The target is an ergosterol biosynthesis protein from Eurotiomycetidae, or possibly one domain of it.

Target sequence: MASLYYTSTLICLATTPKHISIGIHHVHKAIDQIPAIPESARGKALAPTTWDFSVGVLGILSLLNYKWATKGGPRTWEESAVIYTWMCTGAVIGWRYFRMKMYPGLGFLWLAPALSVLGMWVG

Starting minibinder sequence: SEKEKEKDLKITALMAKIAYIIFFDDEAEEDNFLIHNVLESDPENKEEIEFRRERLKKRDEEKAKEVIELLKKLIEVLKEP

Every structure and every effect on binding described here was computed, not measured.

The first round introduced p.Phe23Met into the binder's first helix, and the result underperformed the starting design in silico by a wide margin. Phe23 had rested against the target's Leu106, Gly107 and Leu111, whereas the methionine variant could not be placed reliably on the target. Methionine is hydrophobic too, so the patch probably needed the broad, rigid face of the ring. The starting design remained the incumbent.

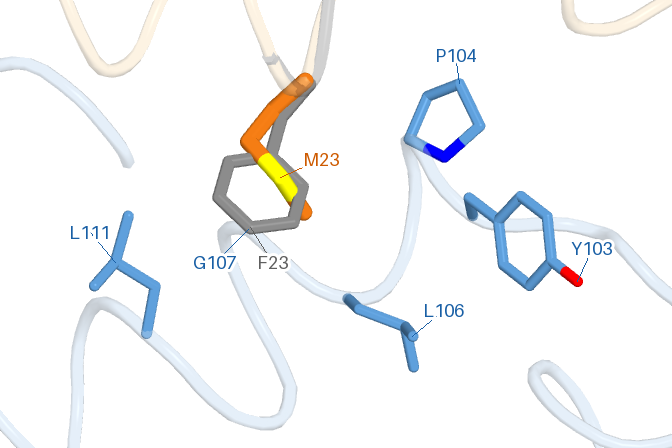
p.Phe23Met beside target Pro104, Leu106, Gly107 and Leu111, with the old side chain in gray, the new one in orange and target residues in blue. In every panel, a dashed line is a polar contact in that particular model; some don't hold up in repeat predictions, and the text doesn't count them.

With p.Glu29Asp, in the second helix, the design outperformed the incumbent in silico. Both side chains lay against the target's Pro104, so the contacts did not explain the gain. Aspartate keeps the charge on a shorter, less flexible arm, which may have been easier to accommodate. Asp29 was carried forward.

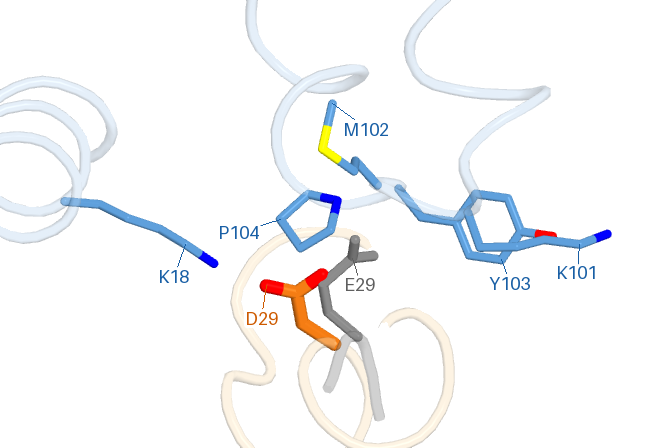
p.Glu29Asp with target Lys18, Lys101, Met102, Tyr103 and Pro104.

Next came p.Ile11Gln, in the first helix, which outperformed the incumbent in silico. The binder's Ile11 had touched the target's Met1 and Ser3. Glutamine gave up Met1 but stayed against Ser3 and formed a hydrogen bond with it. An amide can pair with a polar neighbour as a hydrocarbon cannot, which plausibly accounted for the gain. Gln11 joined Asp29 in the incumbent.

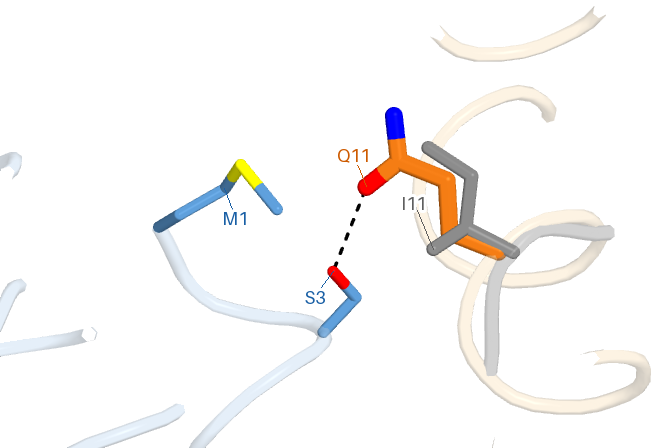
p.Ile11Gln with target Met1 and Ser3.

In the loop after the first helix, p.Phe24Trp outperformed the incumbent in silico. Phenylalanine had covered the target's Ala14 and Thr15, and the larger indole kept both while reaching the target's Ile11. The binder's Leu78 also came into contact with target Met1. Burying more nonpolar surface was a likely source of the benefit. The incumbent now carried Gln11, Trp24 and Asp29.

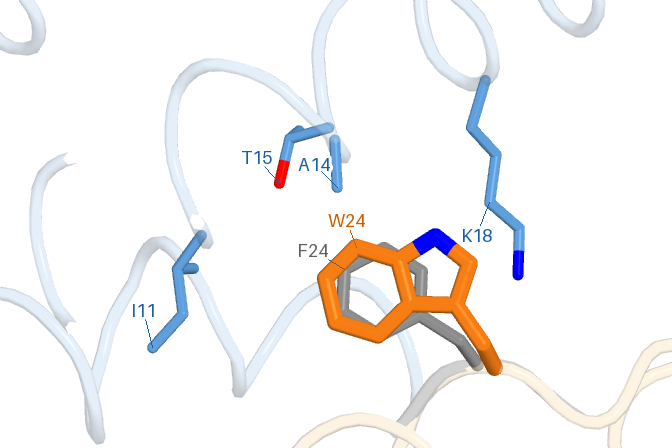
p.Phe24Trp with target Ile11, Ala14, Thr15 and Lys18.

The following round tried p.Thr12Gln in the first helix, and it underperformed severely in silico. Thr12 had sat against the target's Tyr6; with glutamine, no dependable model of the complex emerged. A long polar side chain may have been a poor substitute for compact threonine against that ring. Thr12 was kept.

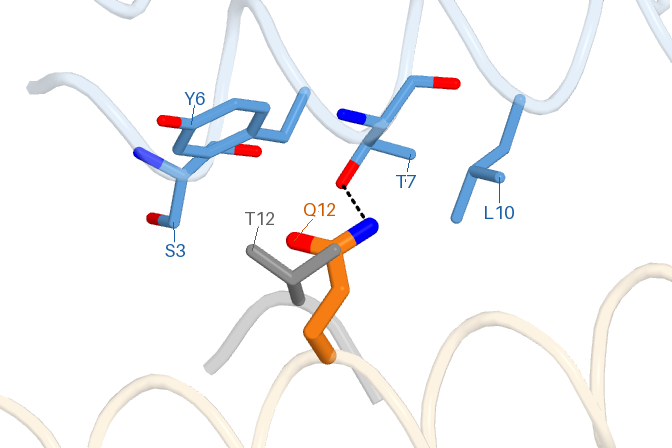
p.Thr12Gln with target Ser3, Tyr6, Thr7 and Leu10.

One turn along the helix, p.Met15Ile greatly underperformed the incumbent in silico. Methionine had stretched across the target's Ser3, Leu4 and Thr7, but isoleucine reached only Thr7. The binder's Ala19 also lost target Ile11, and its Leu78 lost target Met1. Isoleucine is shorter and branches near the backbone, so it probably could not follow the surface as methionine had. The mutation was dropped.

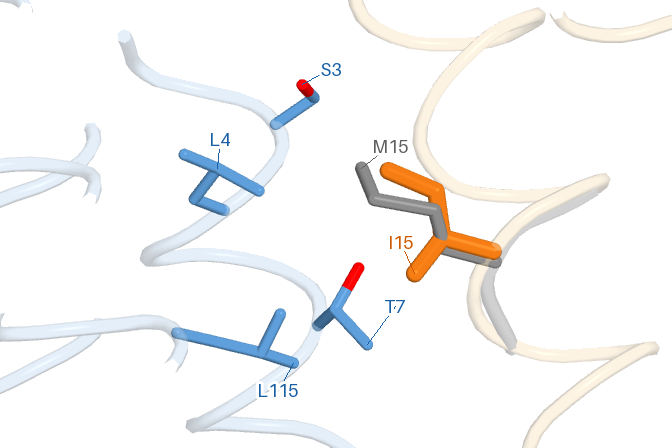
p.Met15Ile with target Ser3, Leu4, Thr7 and Leu115.

The reversion p.Asp29Glu underperformed in silico. Glutamate kept the contact with target Pro104 and added a salt bridge to target Lys18, so the contacts alone would have suggested a gain. Exposed salt bridges often yield little once lost hydration and mobility are paid for, which may have applied here. Both comparisons at this position favored aspartate, and it stayed.

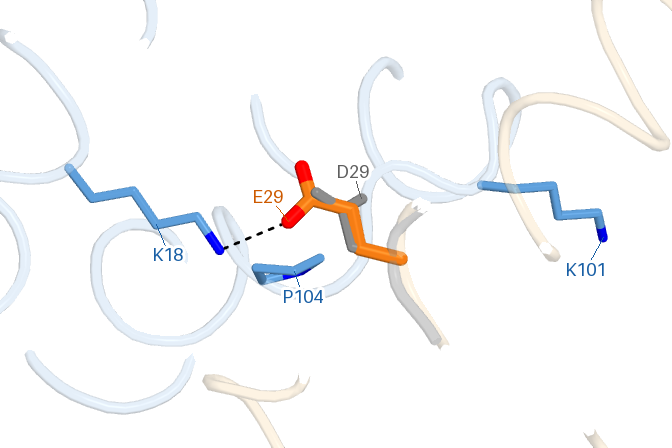
p.Asp29Glu with target Lys18, Lys101 and Pro104.

For p.Asn32Leu, in the second helix, the outcome was heavy underperformance in silico. Asn32 had leaned on the target's Tyr103, and leucine retained that contact while adding target Lys101. The added contact did not explain the decline, though a bulkier, wholly nonpolar group may have suited this partly polar setting less well than an amide. The incumbent stood.

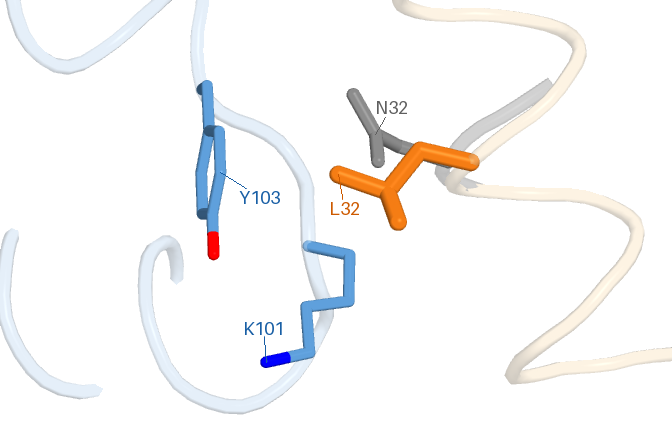
p.Asn32Leu with target Lys101 and Tyr103.

Back in the first helix, p.Thr12Ser underperformed the incumbent in silico by a large margin. Serine left the target's Tyr6 and touched Ser3 instead. The binder's Ala16 gained target Leu10, but its Ala19 and Trp24 both lost target Ile11, and Leu78 lost target Met1. Removing a methyl group apparently shifted how the helix sat. Together with the glutamine result, this suggested that threonine's particular shape mattered, and it was retained.

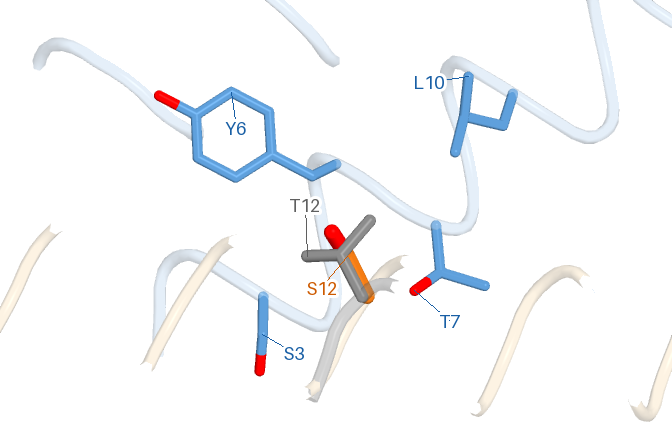
p.Thr12Ser with target Ser3, Tyr6, Thr7 and Leu10.

In the third helix, p.Leu78Phe performed about level with the incumbent in silico. Either residue touched the target's Met1, and the ring found no new partner. This contact with the end of the target chain seemed indifferent to the choice between these hydrophobic side chains. Leu78 remained.

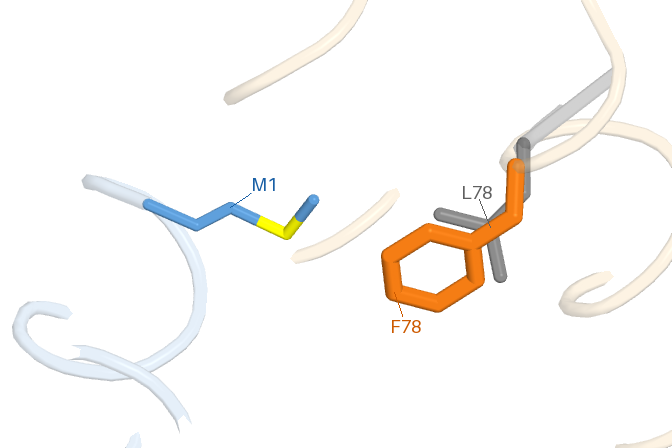
p.Leu78Phe with target Met1.

Another round made p.Asn32Asp, which underperformed in silico. Aspartate lay against the target's Tyr103 just as asparagine had, leaving no change in contacts to explain the result. The two are nearly the same shape, so the new charge or the missing hydrogen-bond donor may have been responsible. Asn32 stayed, its neutral amide favored over both leucine and aspartate.

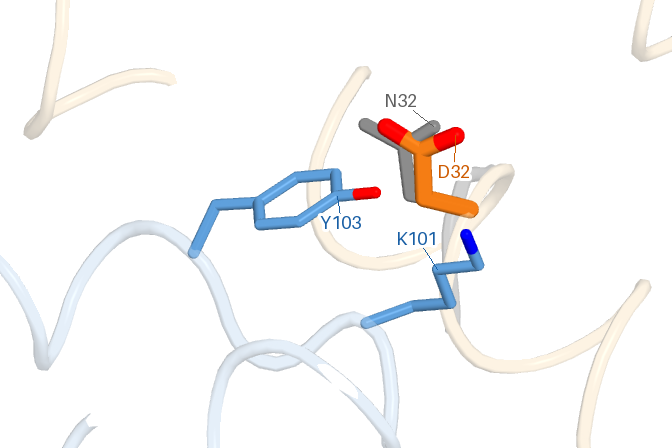
p.Asn32Asp with target Lys101 and Tyr103.

The design carrying p.Ala19Ile, in the first helix, strongly underperformed the incumbent in silico. Alanine had met the target's Ile11, and isoleucine held that contact while reaching target Leu111. However, the binder's Trp24 lost its own contact with target Ile11. The branched side chain probably crowded a closely fitting spot at its neighbour's expense, and it was not adopted.

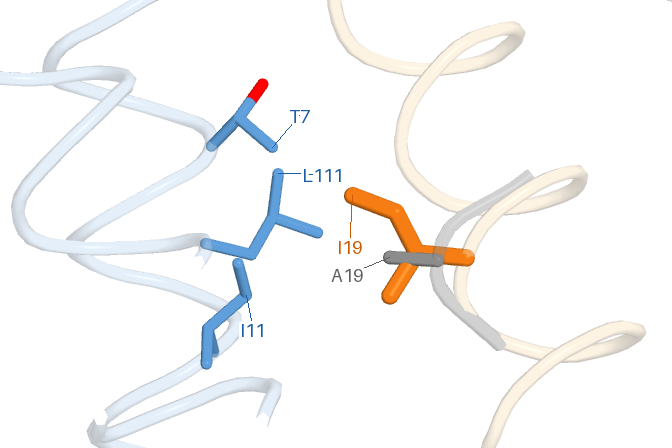
p.Ala19Ile with target Thr7, Ile11 and Leu111.

When p.Phe33Tyr was placed in the second helix, the design underperformed in silico. Phe33 had packed against the target's Met102, but tyrosine made no lasting contact with the target. The binder's His36 lost both its hydrogen bond to the backbone of target Arg99 and its contact with Met100, while Phe23 lost the incumbent's contact with target Pro104. A new salt bridge from binder Asp29 to target Lys18 did not compensate. The added hydroxyl seemed to unsettle this region, and Phe33 was kept.

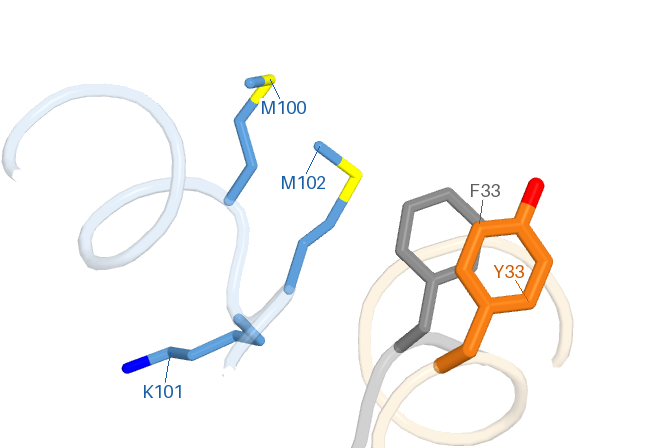
p.Phe33Tyr with target Met100, Lys101 and Met102.

In silico, p.Phe23His underperformed the incumbent drastically. Phenylalanine had by then been covering the target's Pro104, Leu106, Gly107 and Leu111, and with histidine the binder's placement became uncertain. Histidine offers a flat ring, but a smaller, polar one. Read alongside the methionine result, this implied that the patch needed both aromatic shape and hydrophobicity. Phe23 stayed.

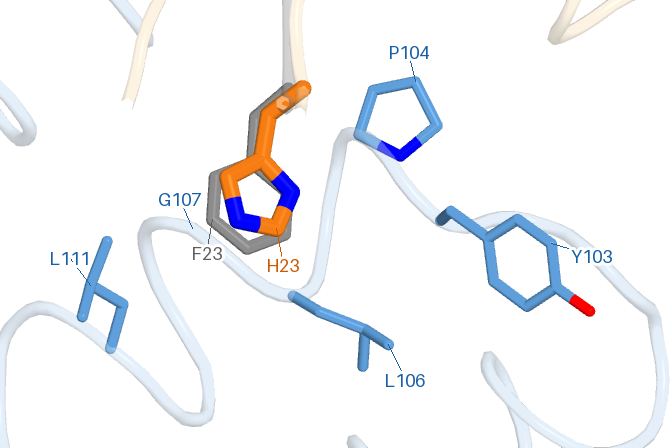
p.Phe23His with target Tyr103, Pro104, Leu106, Gly107 and Leu111.

A round with p.Ala16Leu, in the first helix, ended in underperformance in silico. Alanine had only grazed the target's Thr7 and Leu10, whereas leucine settled against Leu10. Meanwhile the binder's Ala19 lost target Ile11, Phe23 lost target Pro104, and Trp24 lost target Ala14. The extra bulk may have acted as a wedge, holding the rest of the helix away from the target. The incumbent was unchanged.

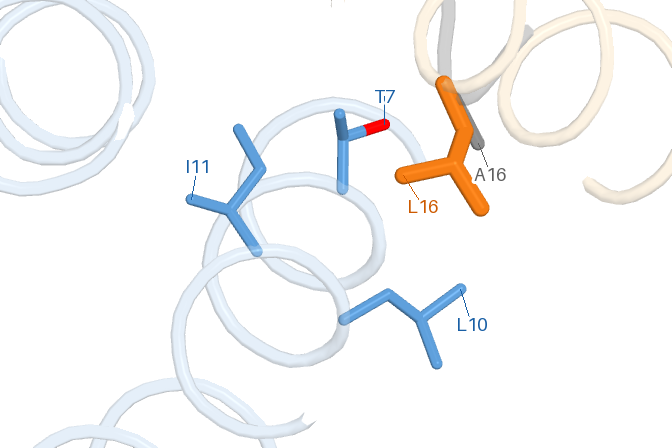
p.Ala16Leu with target Thr7, Leu10 and Ile11.

At the loop position, p.Trp24Tyr underperformed in silico. Tryptophan had covered the target's Ile11, Ala14 and Thr15. Tyrosine touched the target's Ala14 and Lys18 and formed hydrogen bonds to Thr15 and the backbone of Ile11, while binder Leu78 lost target Met1. Tryptophan had now been favored over both smaller aromatics, suggesting that broad coverage was worth more here than hydrogen bonds. Trp24 was retained.

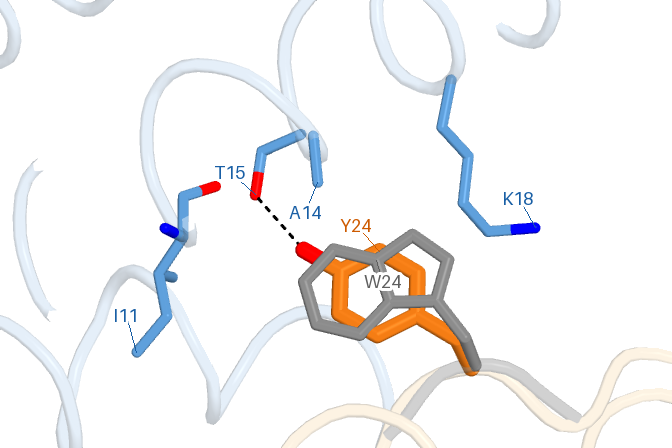
p.Trp24Tyr with target Ile11, Ala14, Thr15 and Lys18.

The mutation p.Phe33Glu underperformed the incumbent in silico, and by a long way. Where phenylalanine had rested on the target's Met102, glutamate left the complex without a trustworthy predicted arrangement. A carboxylate is costly to strip of water and offers little to a methionine side chain, which probably made it a poor replacement. It was discarded.

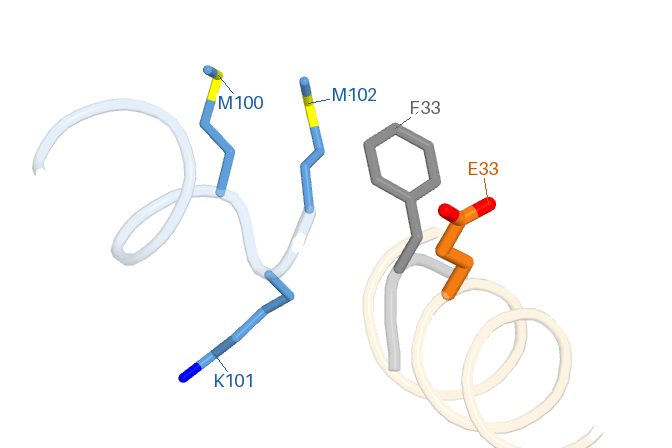
p.Phe33Glu with target Met100, Lys101 and Met102.

Testing p.Ala19Glu gave a design that underperformed in silico. Like isoleucine, glutamate kept the target's Ile11 and added Leu111, and again binder Trp24 lost target Ile11, this time gaining target Lys18. Binder Leu78 also lost target Met1. Since both a charged and a hydrophobic replacement disturbed Trp24, size looked like the shared problem, with glutamate's flexibility perhaps softening the penalty. Ala19 remained.

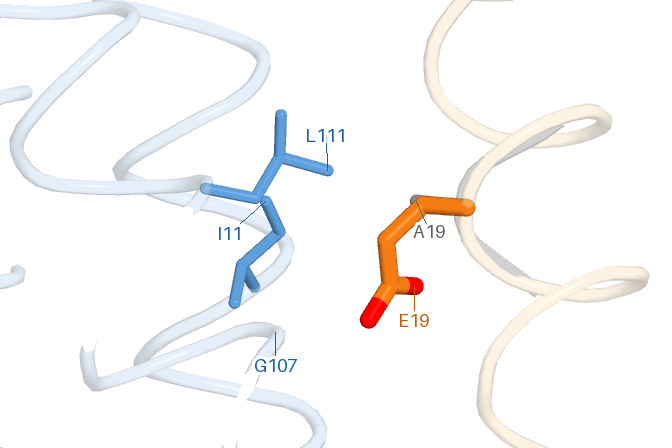
p.Ala19Glu with target Ile11, Gly107 and Leu111.

With p.Phe33Gln, the design underperformed the incumbent in silico. Glutamine traded the packing against target Met102 for a hydrogen bond to the backbone of target Lys101. The binder's His36 and Asn37 lost their hydrogen bonds to the backbones of target Arg99 and Met100, respectively, and Leu78 lost target Met1. The neutral amide was less damaging than glutamate, but all three replacements suggested that a nonpolar ring on Met102 helped hold the second helix in position. Phe33 was kept.

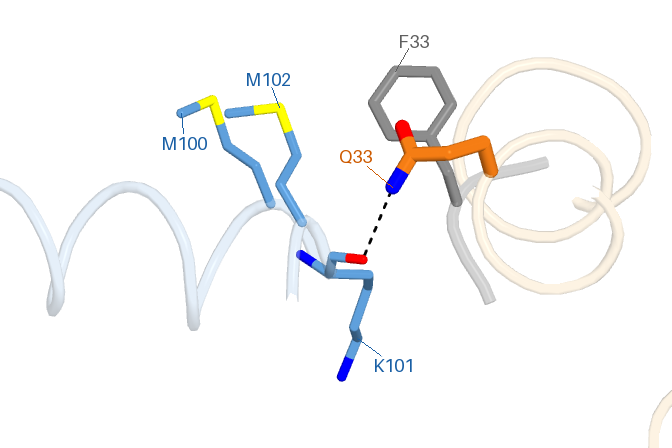
p.Phe33Gln with target Met100, Lys101 and Met102.

The best design overall was therefore the incumbent carrying p.Ile11Gln, p.Phe24Trp and p.Glu29Asp. It outperformed the starting design in silico by a wide margin, and its interface was predicted with confidence.

Final sequence: SEKEKEKDLKQTALMAKIAYIIFWDDEADEDNFLIHNVLESDPENKEEIEFRRERLKKRDEEKAKEVIELLKKLIEVLKEP

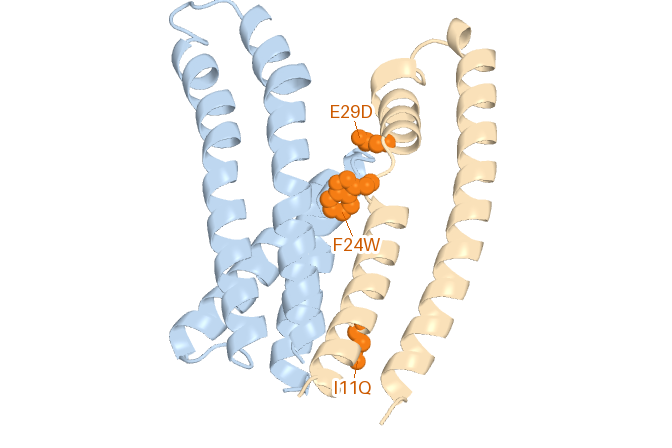
The whole final complex, with the target in pale blue, the binder in pale orange and the side chains that differ from the start as orange spheres.

For this target, the predictions favor a binder that lays well-fitted side chains along the helix running from Ser3 to Lys18 and across the stretch from Arg99 to Leu111. In the binder's first helix, that means threonine at position 12 against target Tyr6, a long, unbranched methionine at 15 across target Ser3, Leu4 and Thr7, and glutamine at 11 to hydrogen-bond with target Ser3. Binder positions 16 and 19 are best left as alanine, apparently so that the surfaces can approach closely. Aromatic rings are favored at three binder positions: phenylalanine at 23 on the target patch around Leu106, Gly107 and Leu111, tryptophan at 24 over target Ile11, Ala14 and Thr15, and phenylalanine at 33 on target Met102.

Around these, the predictions favor a short aspartate at binder position 29 beside target Pro104 and a neutral asparagine at 32 beside target Tyr103, while position 78 accepts leucine or phenylalanine. The modelled interface also includes a salt bridge from binder Asp26 to target Lys18 and hydrogen bonds from binder His36 and Asn37 to the target backbone, although those residues were never varied. The changes to avoid are added bulk at the binder's two alanines, polar replacements for its aromatic rings, and reshaping of its Thr12 or Met15. A new hydrogen bond, salt bridge or packing contact was no guarantee of better predicted binding, especially when neighbouring residues lost their partners.